User: The target is a putative quinol monooxygenase from Alteromonadaceae, possibly a single domain of it.

Target sequence: GRSDAFTRGGFAIMPHATAPLSLMLYVVEKEVSLKKIILSGYIDVPNDQIKLVKSALPKHIELTQQENGCLTFKVTQRTNEPNIFDVYEEFVDKEAFEKHQKRVSNSDWGIASKNALRHYVITEV

Starting minibinder: QPQMPQMSPEEAEERLRQLEESARKLAKSERQRFYGAFFSLFMREVLEELREEERRGGHNHHHRQELQEEFNQAMMLYRRLLMIIAQ

Folding the sequences together gives this model.
């Protein structure tokens, strides 16, 4: 509302707009508040489960890289410490990260790696 | 400086096409793609109303000015959205 009586040349000047300006503003303000999620660290896989985890890894990477909101996803087995897999992940927001974690918990890789010890730092940027 | 210069519908459409192309290139998530499409749909409806007003000779100056203001405000918001998602 402006101080003048704001009147259009009819009751329905923009009556069926699917995206009013106030909704656009809300969307922009919400996007400003969202933060990227970065996960960095490594997992320590029990020696007798390394082969299983390694075999599940290519599909895990492929599925994660196809997820909407996944910006970066790297999992690399160390050459001199075959039980250690270095992990670096970036997601566009918390929702994308949480959807990823939910999918992983029920995935082949999630099952194969369930006994791995996780050493992660998760930050919002 | 004038905050709201008049644009021809052709100029307005060209600027919108540039934003739509940028939105397609910059979006990183399904949400962001949806928002871009949503903003585009609204702005194209306003643009069509501007074209209709021009075809009628532009005699309703108050209505034309309201449509132009809405289009310009939407354009600013679309640019803001793109700046945020490009970060």

Model: The structures and outcomes here all come from prediction, so any effect on binding is an informed guess rather than a measurement.

User: The first candidate combines F42A and N60E. F42, on binder helix 2, lies against target A17, P20, L21 and M24, while N60, in a loop, makes no lasting contact. What happens?

Model: It ranks about the same, so the starting sequence remains the working design. A42 only grazes target P20 and M24, E60 stays clear of the target, and binder E30 gains a hydrogen bond to target N68. The large ring at position 42 appears dispensable, at least in this pairing.

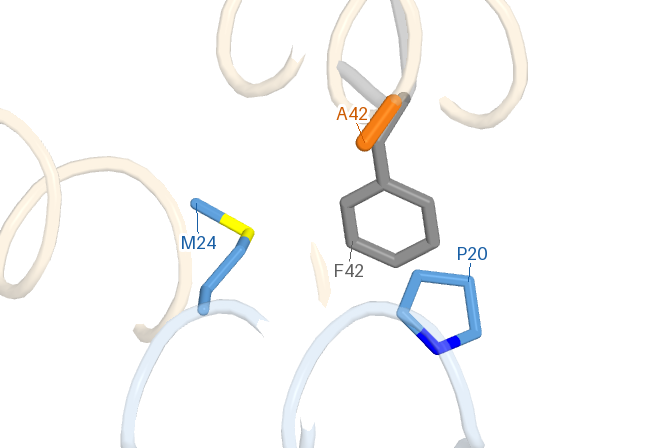
F42A beside target P20 and M24, with the old side chain in gray, the new one in orange and target residues in blue. Dashes in these pictures mark polar contacts in a single prediction; only those that persist from model to model count as bonds in the text.

User: What about F39L? F39, also on helix 2, rests on target M24, V27 and V28.

Model: It is predicted to impair binding severely and is dropped. No reliable bound arrangement emerges, so there are no new contacts to read. Leucine is hydrophobic too, but it may lack the reach and broad face needed to cover all three residues.

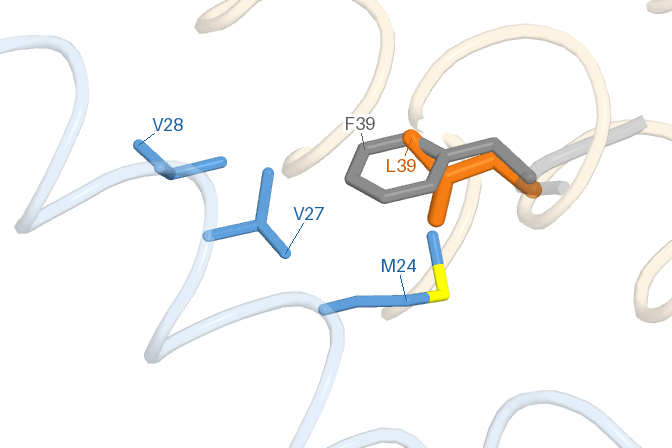
F39L superimposed near target M24, V27 and V28.

User: On binder helix 3, L77 touches target M24, L25 and V28. How does L77V fare?

Model: The ranking is essentially unchanged, and L77 stays. Valine keeps target M24 and L25 but loses V28. The binder also shifts, with its E70 moving from target L21 to T18. A shorter side chain seems to cover enough of this hydrophobic patch.

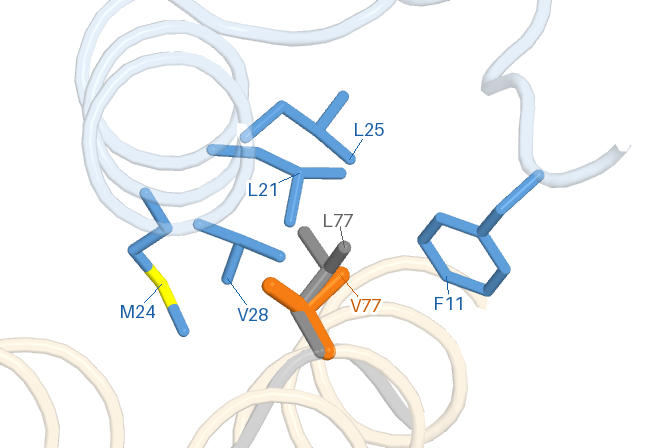
L77V with target F11, L21, M24, L25 and V28.

User: S29 sits in the binder loop before helix 2 and only brushes target N68, G69 and V92. What does S29Q do?

Model: It is computed to be highly unfavorable, with no dependable placement of the binder, and is discarded. Those faint contacts don't explain so large an effect. Perhaps glutamine crowds the spot where neighboring binder K28 forms a backbone hydrogen bond with target G69, or serine helps start the helix.

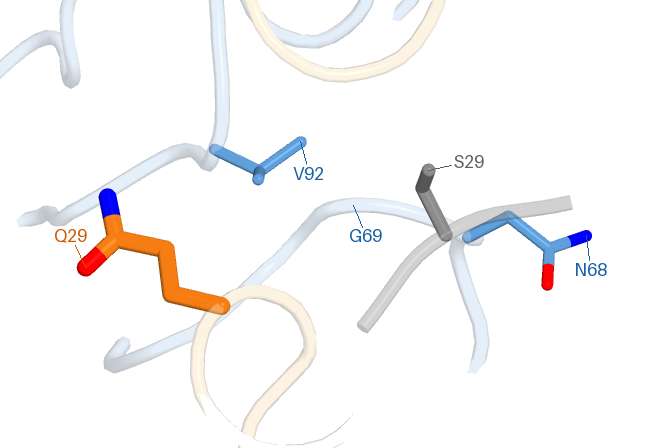
S29Q superimposed near target N68, G69 and V92.

User: Next are E30D and E70K together. E30, early in helix 2, leans on target N68, and E70, on helix 3, contacts target M14 and L21.

Model: The modelled interface improves, and both mutations enter the working design. D30 still lies against target N68 and adds a hydrogen bond to it involving the backbone, while K70 only skims target L21. The shorter aspartate may fit the target loop more snugly, or removing an acid beside hydrophobic residues may help. Neither mutation can be credited separately.

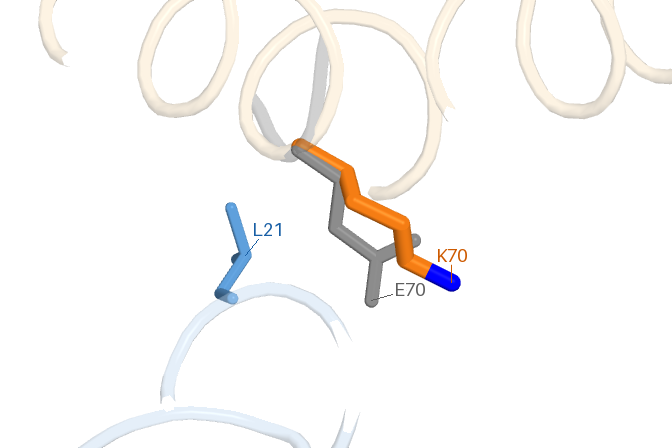
E70K beside target L21.

User: In this design, binder L77 contacts target M24 and L25. What follows from L77T?

Model: Binding is predicted to stay much the same, so leucine is retained. Threonine holds both contacts, presumably through its methyl group. As with valine, a small branched side chain seems sufficient, even one carrying a hydroxyl.

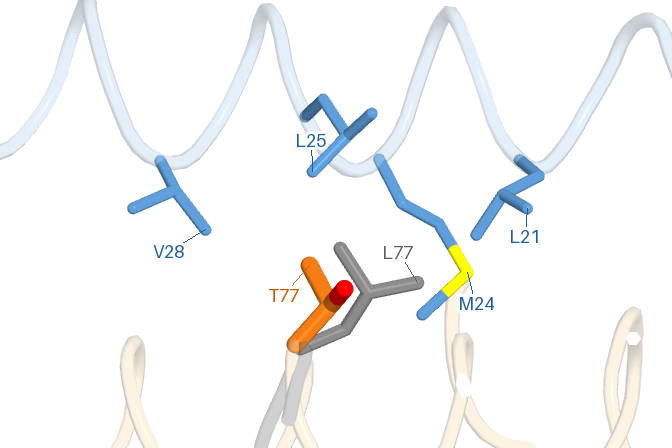
L77T with target L21, M24, L25 and V28.

User: I85, near the end of binder helix 3, hardly reaches target E31. How about I85Y?

Model: This candidate ranks better and becomes the working design. Y85 lies against target E31 and hydrogen bonds to it, and binder R31 and Y35 also settle against that glutamate. Binder Q32 loses its own hydrogen bond to it, and binder F38 loses target M24. Tyrosine probably suits the site because it offers both reach and a hydroxyl that can donate to a carboxylate.

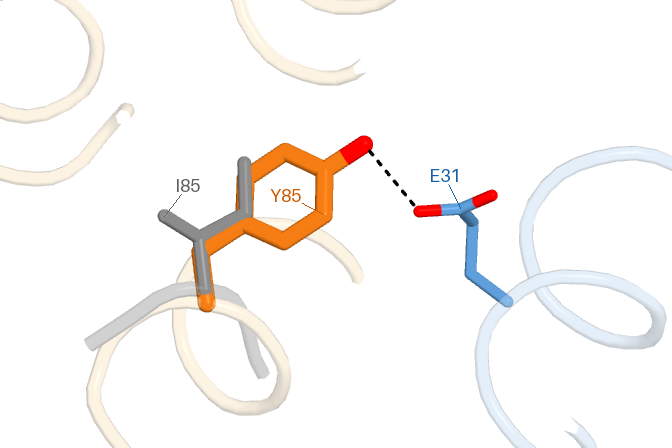
I85Y beside target E31.

User: Binder Y35, on helix 2, now touches target V27 and E31. What is the effect of Y35N?

Model: It is predicted to improve binding and is carried forward. N35 keeps the contact with target V27 and forms a hydrogen bond to target E31, although binder R31 no longer rests against that glutamate as it did. A compact amide is likely a better partner for the acid here than a bulky ring that merely lies alongside it.

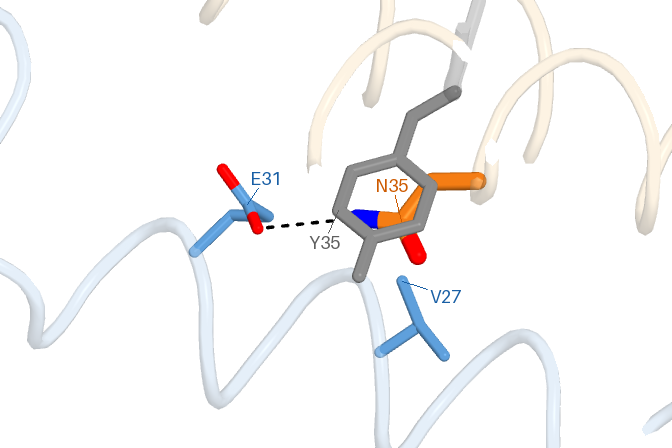
Y35N with target V27 and E31.

User: L81, on binder helix 3, also contacts target E31. What does L81W bring?

Model: The modelled interface deteriorates sharply, so L81 stays. Tryptophan still touches target E31, and binder R31 regains its close contact there, but binder Y85 no longer lies against it. The large indole may disturb the side chains gathered around the glutamate, though this modest reshuffle doesn't fully account for the size of the drop.

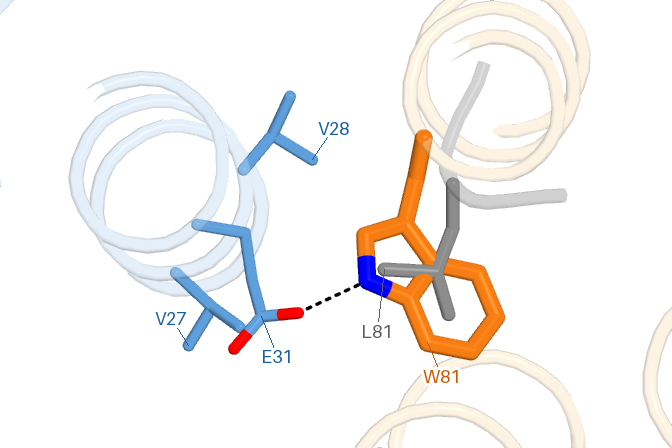
L81W with target V27, V28 and E31.

User: Binder F42 currently covers target P20, L21 and M24. What happens with F42D?

Model: It ranks far worse, yields no convincing complex and is set aside. Since alanine was tolerated here, the missing ring is an unlikely explanation. More probably, a carboxylate against this nonpolar patch gives up water without finding a partner for its charge.

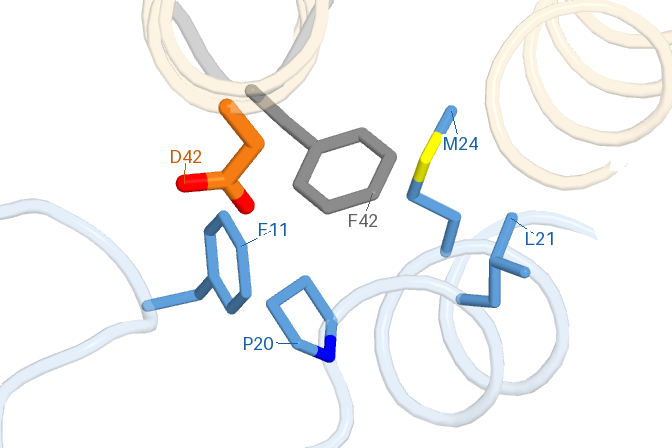
F42D superimposed near target F11, P20, L21 and M24.

User: Suppose F39L is paired with Q87E. Binder F39 still spans target M24, V27 and V28, and Q87, at the binder's tail, just grazes target K36.

Model: The pair is computed to be unfavorable, and neither mutation is kept. L39 reaches only target M24, while binder F38 picks up target V27 and binder L81 picks up target V28. E87 remains barely in contact with target K36. Reduced coverage at position 39 is the likely cost, in line with F39L alone. The milder loss cannot be attributed to Q87E, since the working design has changed too.

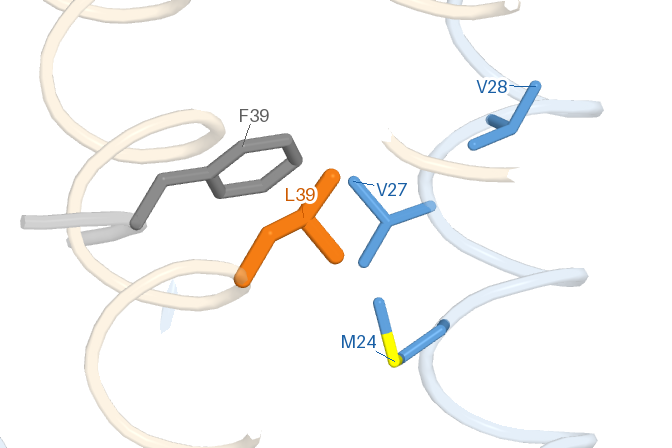
F39L with target M24, V27 and V28.

User: And F39W, with a larger ring replacing the one on target M24, V27 and V28?

Model: It is predicted to impair binding, so phenylalanine remains. W39 keeps all three contacts, but binder A74 loses touch with target M24. The extra bulk may hold helix 3 slightly away from the target, which suggests that position 39 needs a particular size and shape.

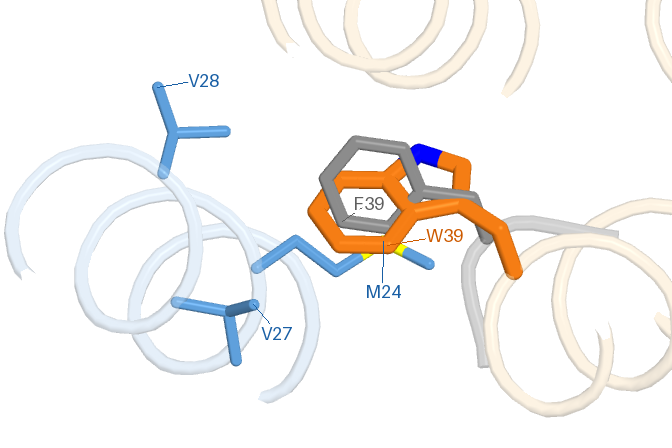
F39W with target M24, V27 and V28.

User: Another candidate has F38V and F39A. On helix 2, F38 contacts target L23, and F39 contacts target M24, V27 and V28.

Model: It ranks worse and is not adopted. V38 still meets target L23, but A39 scarcely reaches target M24 and loses both valines, with binder L81 now touching target V28. The space left at position 39 is the likelier cause, given the other replacements there, although F38V may contribute.

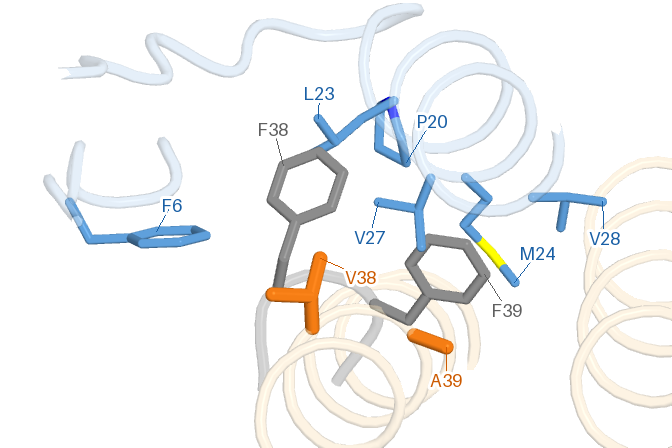
F38V and F39A with target F6, P20, L23, M24, V27 and V28.

User: What about D30N with R80N? Binder D30 lies against target N68 and has a backbone-mediated hydrogen bond to it, and R80, on helix 3, rests on target V28.

Model: Together they are computed to be strongly unfavorable, with no trustworthy binding arrangement, and the working design stands. D30N removes a charge beside the target loop, while R80N removes the long aliphatic stretch that probably supplies the contact with target V28. Either or both could be responsible.

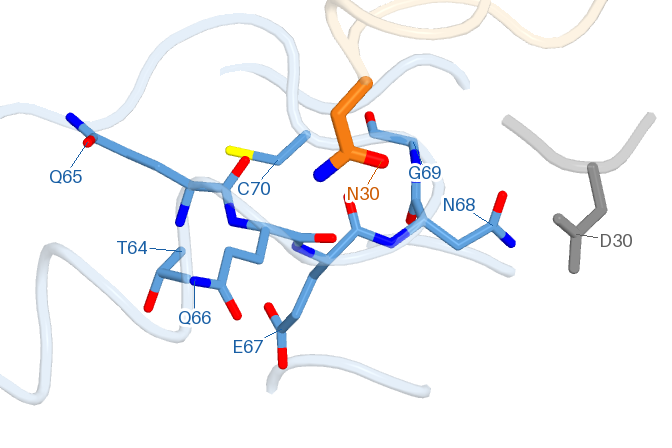
D30N superimposed near target T64, Q65, Q66, E67, N68, G69 and C70.

User: How does F42I compare with binder F42 and its contacts to target P20, L21 and M24?

Model: The modelled interface holds about level, and F42 is kept. Isoleucine retains target P20 and M24 and lets go of L21. Taken with alanine and aspartate, this suggests that being nonpolar matters more here than size.

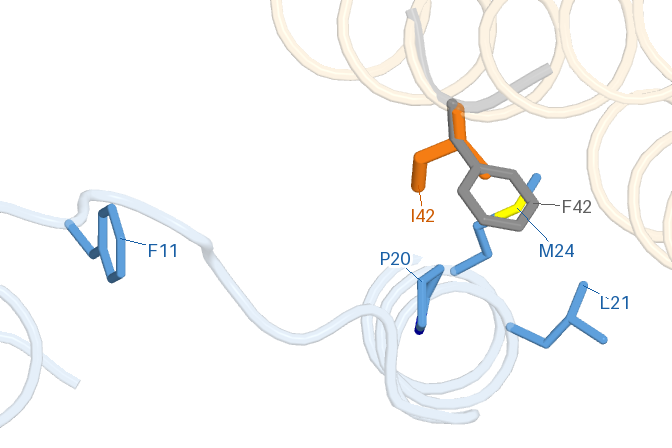
F42I with target F11, P20, L21 and M24.

User: Now D30N comes with A74N. Binder D30 has its contact and hydrogen bond with target N68, and A74, on helix 3, sits against target M24.

Model: This candidate ranks much worse and is dropped, with no credible position found for the binder. Asparagine at 74 could be too large and polar for a close fit against methionine. However, both candidates containing D30N lose their predicted placement, so that mutation is also suspect, though neither isolates it.

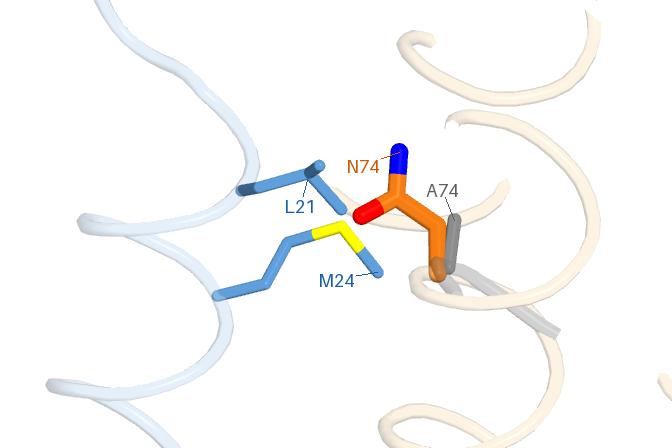
A74N superimposed near target L21 and M24.

User: What if N35I accompanies F39L? Binder N35 touches target V27 and hydrogen bonds to target E31, while F39 covers target M24, V27 and V28.

Model: The modelled interface deteriorates, and both mutations are left out. I35 contacts target V27 and E31 but cannot donate a side-chain hydrogen bond, and L39 keeps only target M24 and V28. Along helix 3, binder A74, R80 and I84 lose target M24, V28 and E31, respectively. The lost hydrogen bond and the reduced hydrophobic coverage may both play a part.

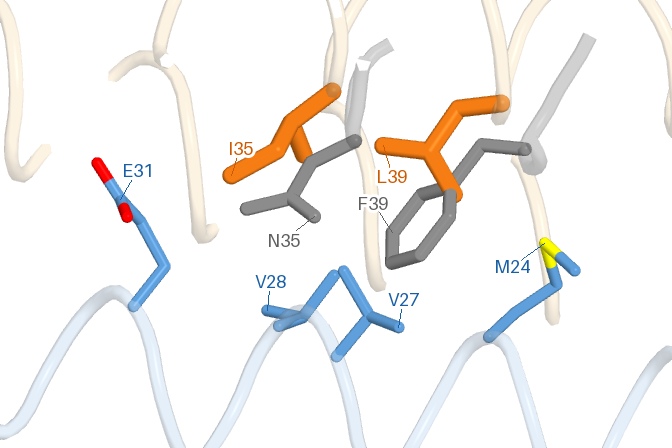
N35I and F39L with target M24, V27, V28 and E31.

User: What does D30S do on its own, given that binder D30 rests on target N68 and shares a backbone-mediated hydrogen bond with it?

Model: It is predicted to impair binding greatly, leaves no well-defined complex and is discarded. The contacts alone don't explain this, since serine could in principle keep a bond involving the backbone. Both aspartate and glutamate support a bound arrangement, whereas the serine and asparagine candidates do not. The negative charge may therefore matter, perhaps by stabilizing the start of helix 2 beside the target loop.

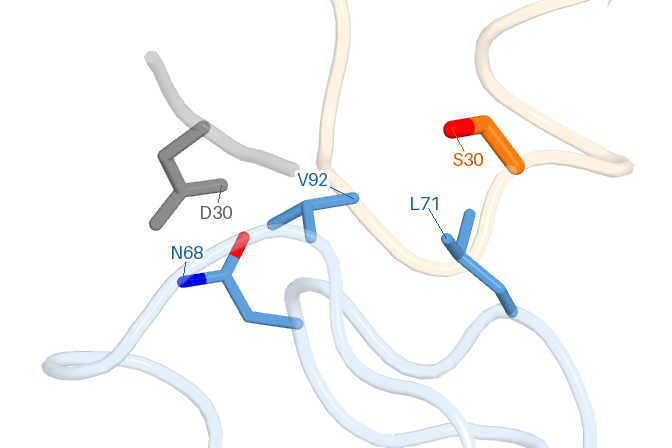
D30S superimposed near target N68, L71 and V92.

User: Which design comes out best overall?

Model: The working design with E30D, Y35N, E70K and I85Y ranks far better than the start, and its interface is predicted with confidence.

Final sequence: QPQMPQMSPEEAEERLRQLEESARKLAKSDRQRFNGAFFSLFMREVLEELREEERRGGHNHHHRQELQEKFNQAMMLYRRLLMIYAQ

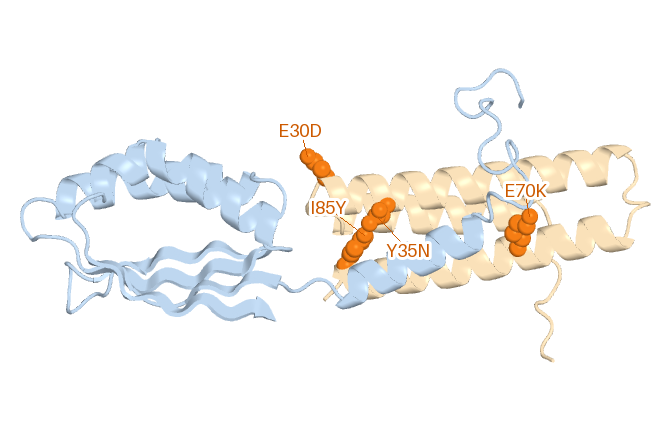
The whole final complex, with the target in pale blue, the binder in pale orange and side chains that differ from the start as orange spheres.

User: What does this target want from a binder?

Model: The predictions favor nonpolar coverage of the target helix from P20 to V28. Binder position 39 does best with phenylalanine spanning target M24, V27 and V28, as candidates with smaller or larger replacements all rank lower. Position 42 accepts nonpolar side chains of varied size, and position 77 tolerates leucine, valine or threonine. Binder F38, A74 and R80 extend this surface, though none is changed alone.

Around target E31, the predictions favor hydrogen bond donors, namely asparagine at binder position 35 and tyrosine at 85. Binder R31 forms salt bridges with target E31 and D93, and L81 and I84 sit alongside the glutamate. At the target loop containing N68 and G69, the favored binder arrangement is K28 with its backbone hydrogen bond, a small serine at 29 and an acidic residue at 30.

The changes to avoid, by these predictions, are replacing binder F39, placing an acid at 42, removing the acid at 30, and adding bulk with glutamine at 29 or tryptophan at 81.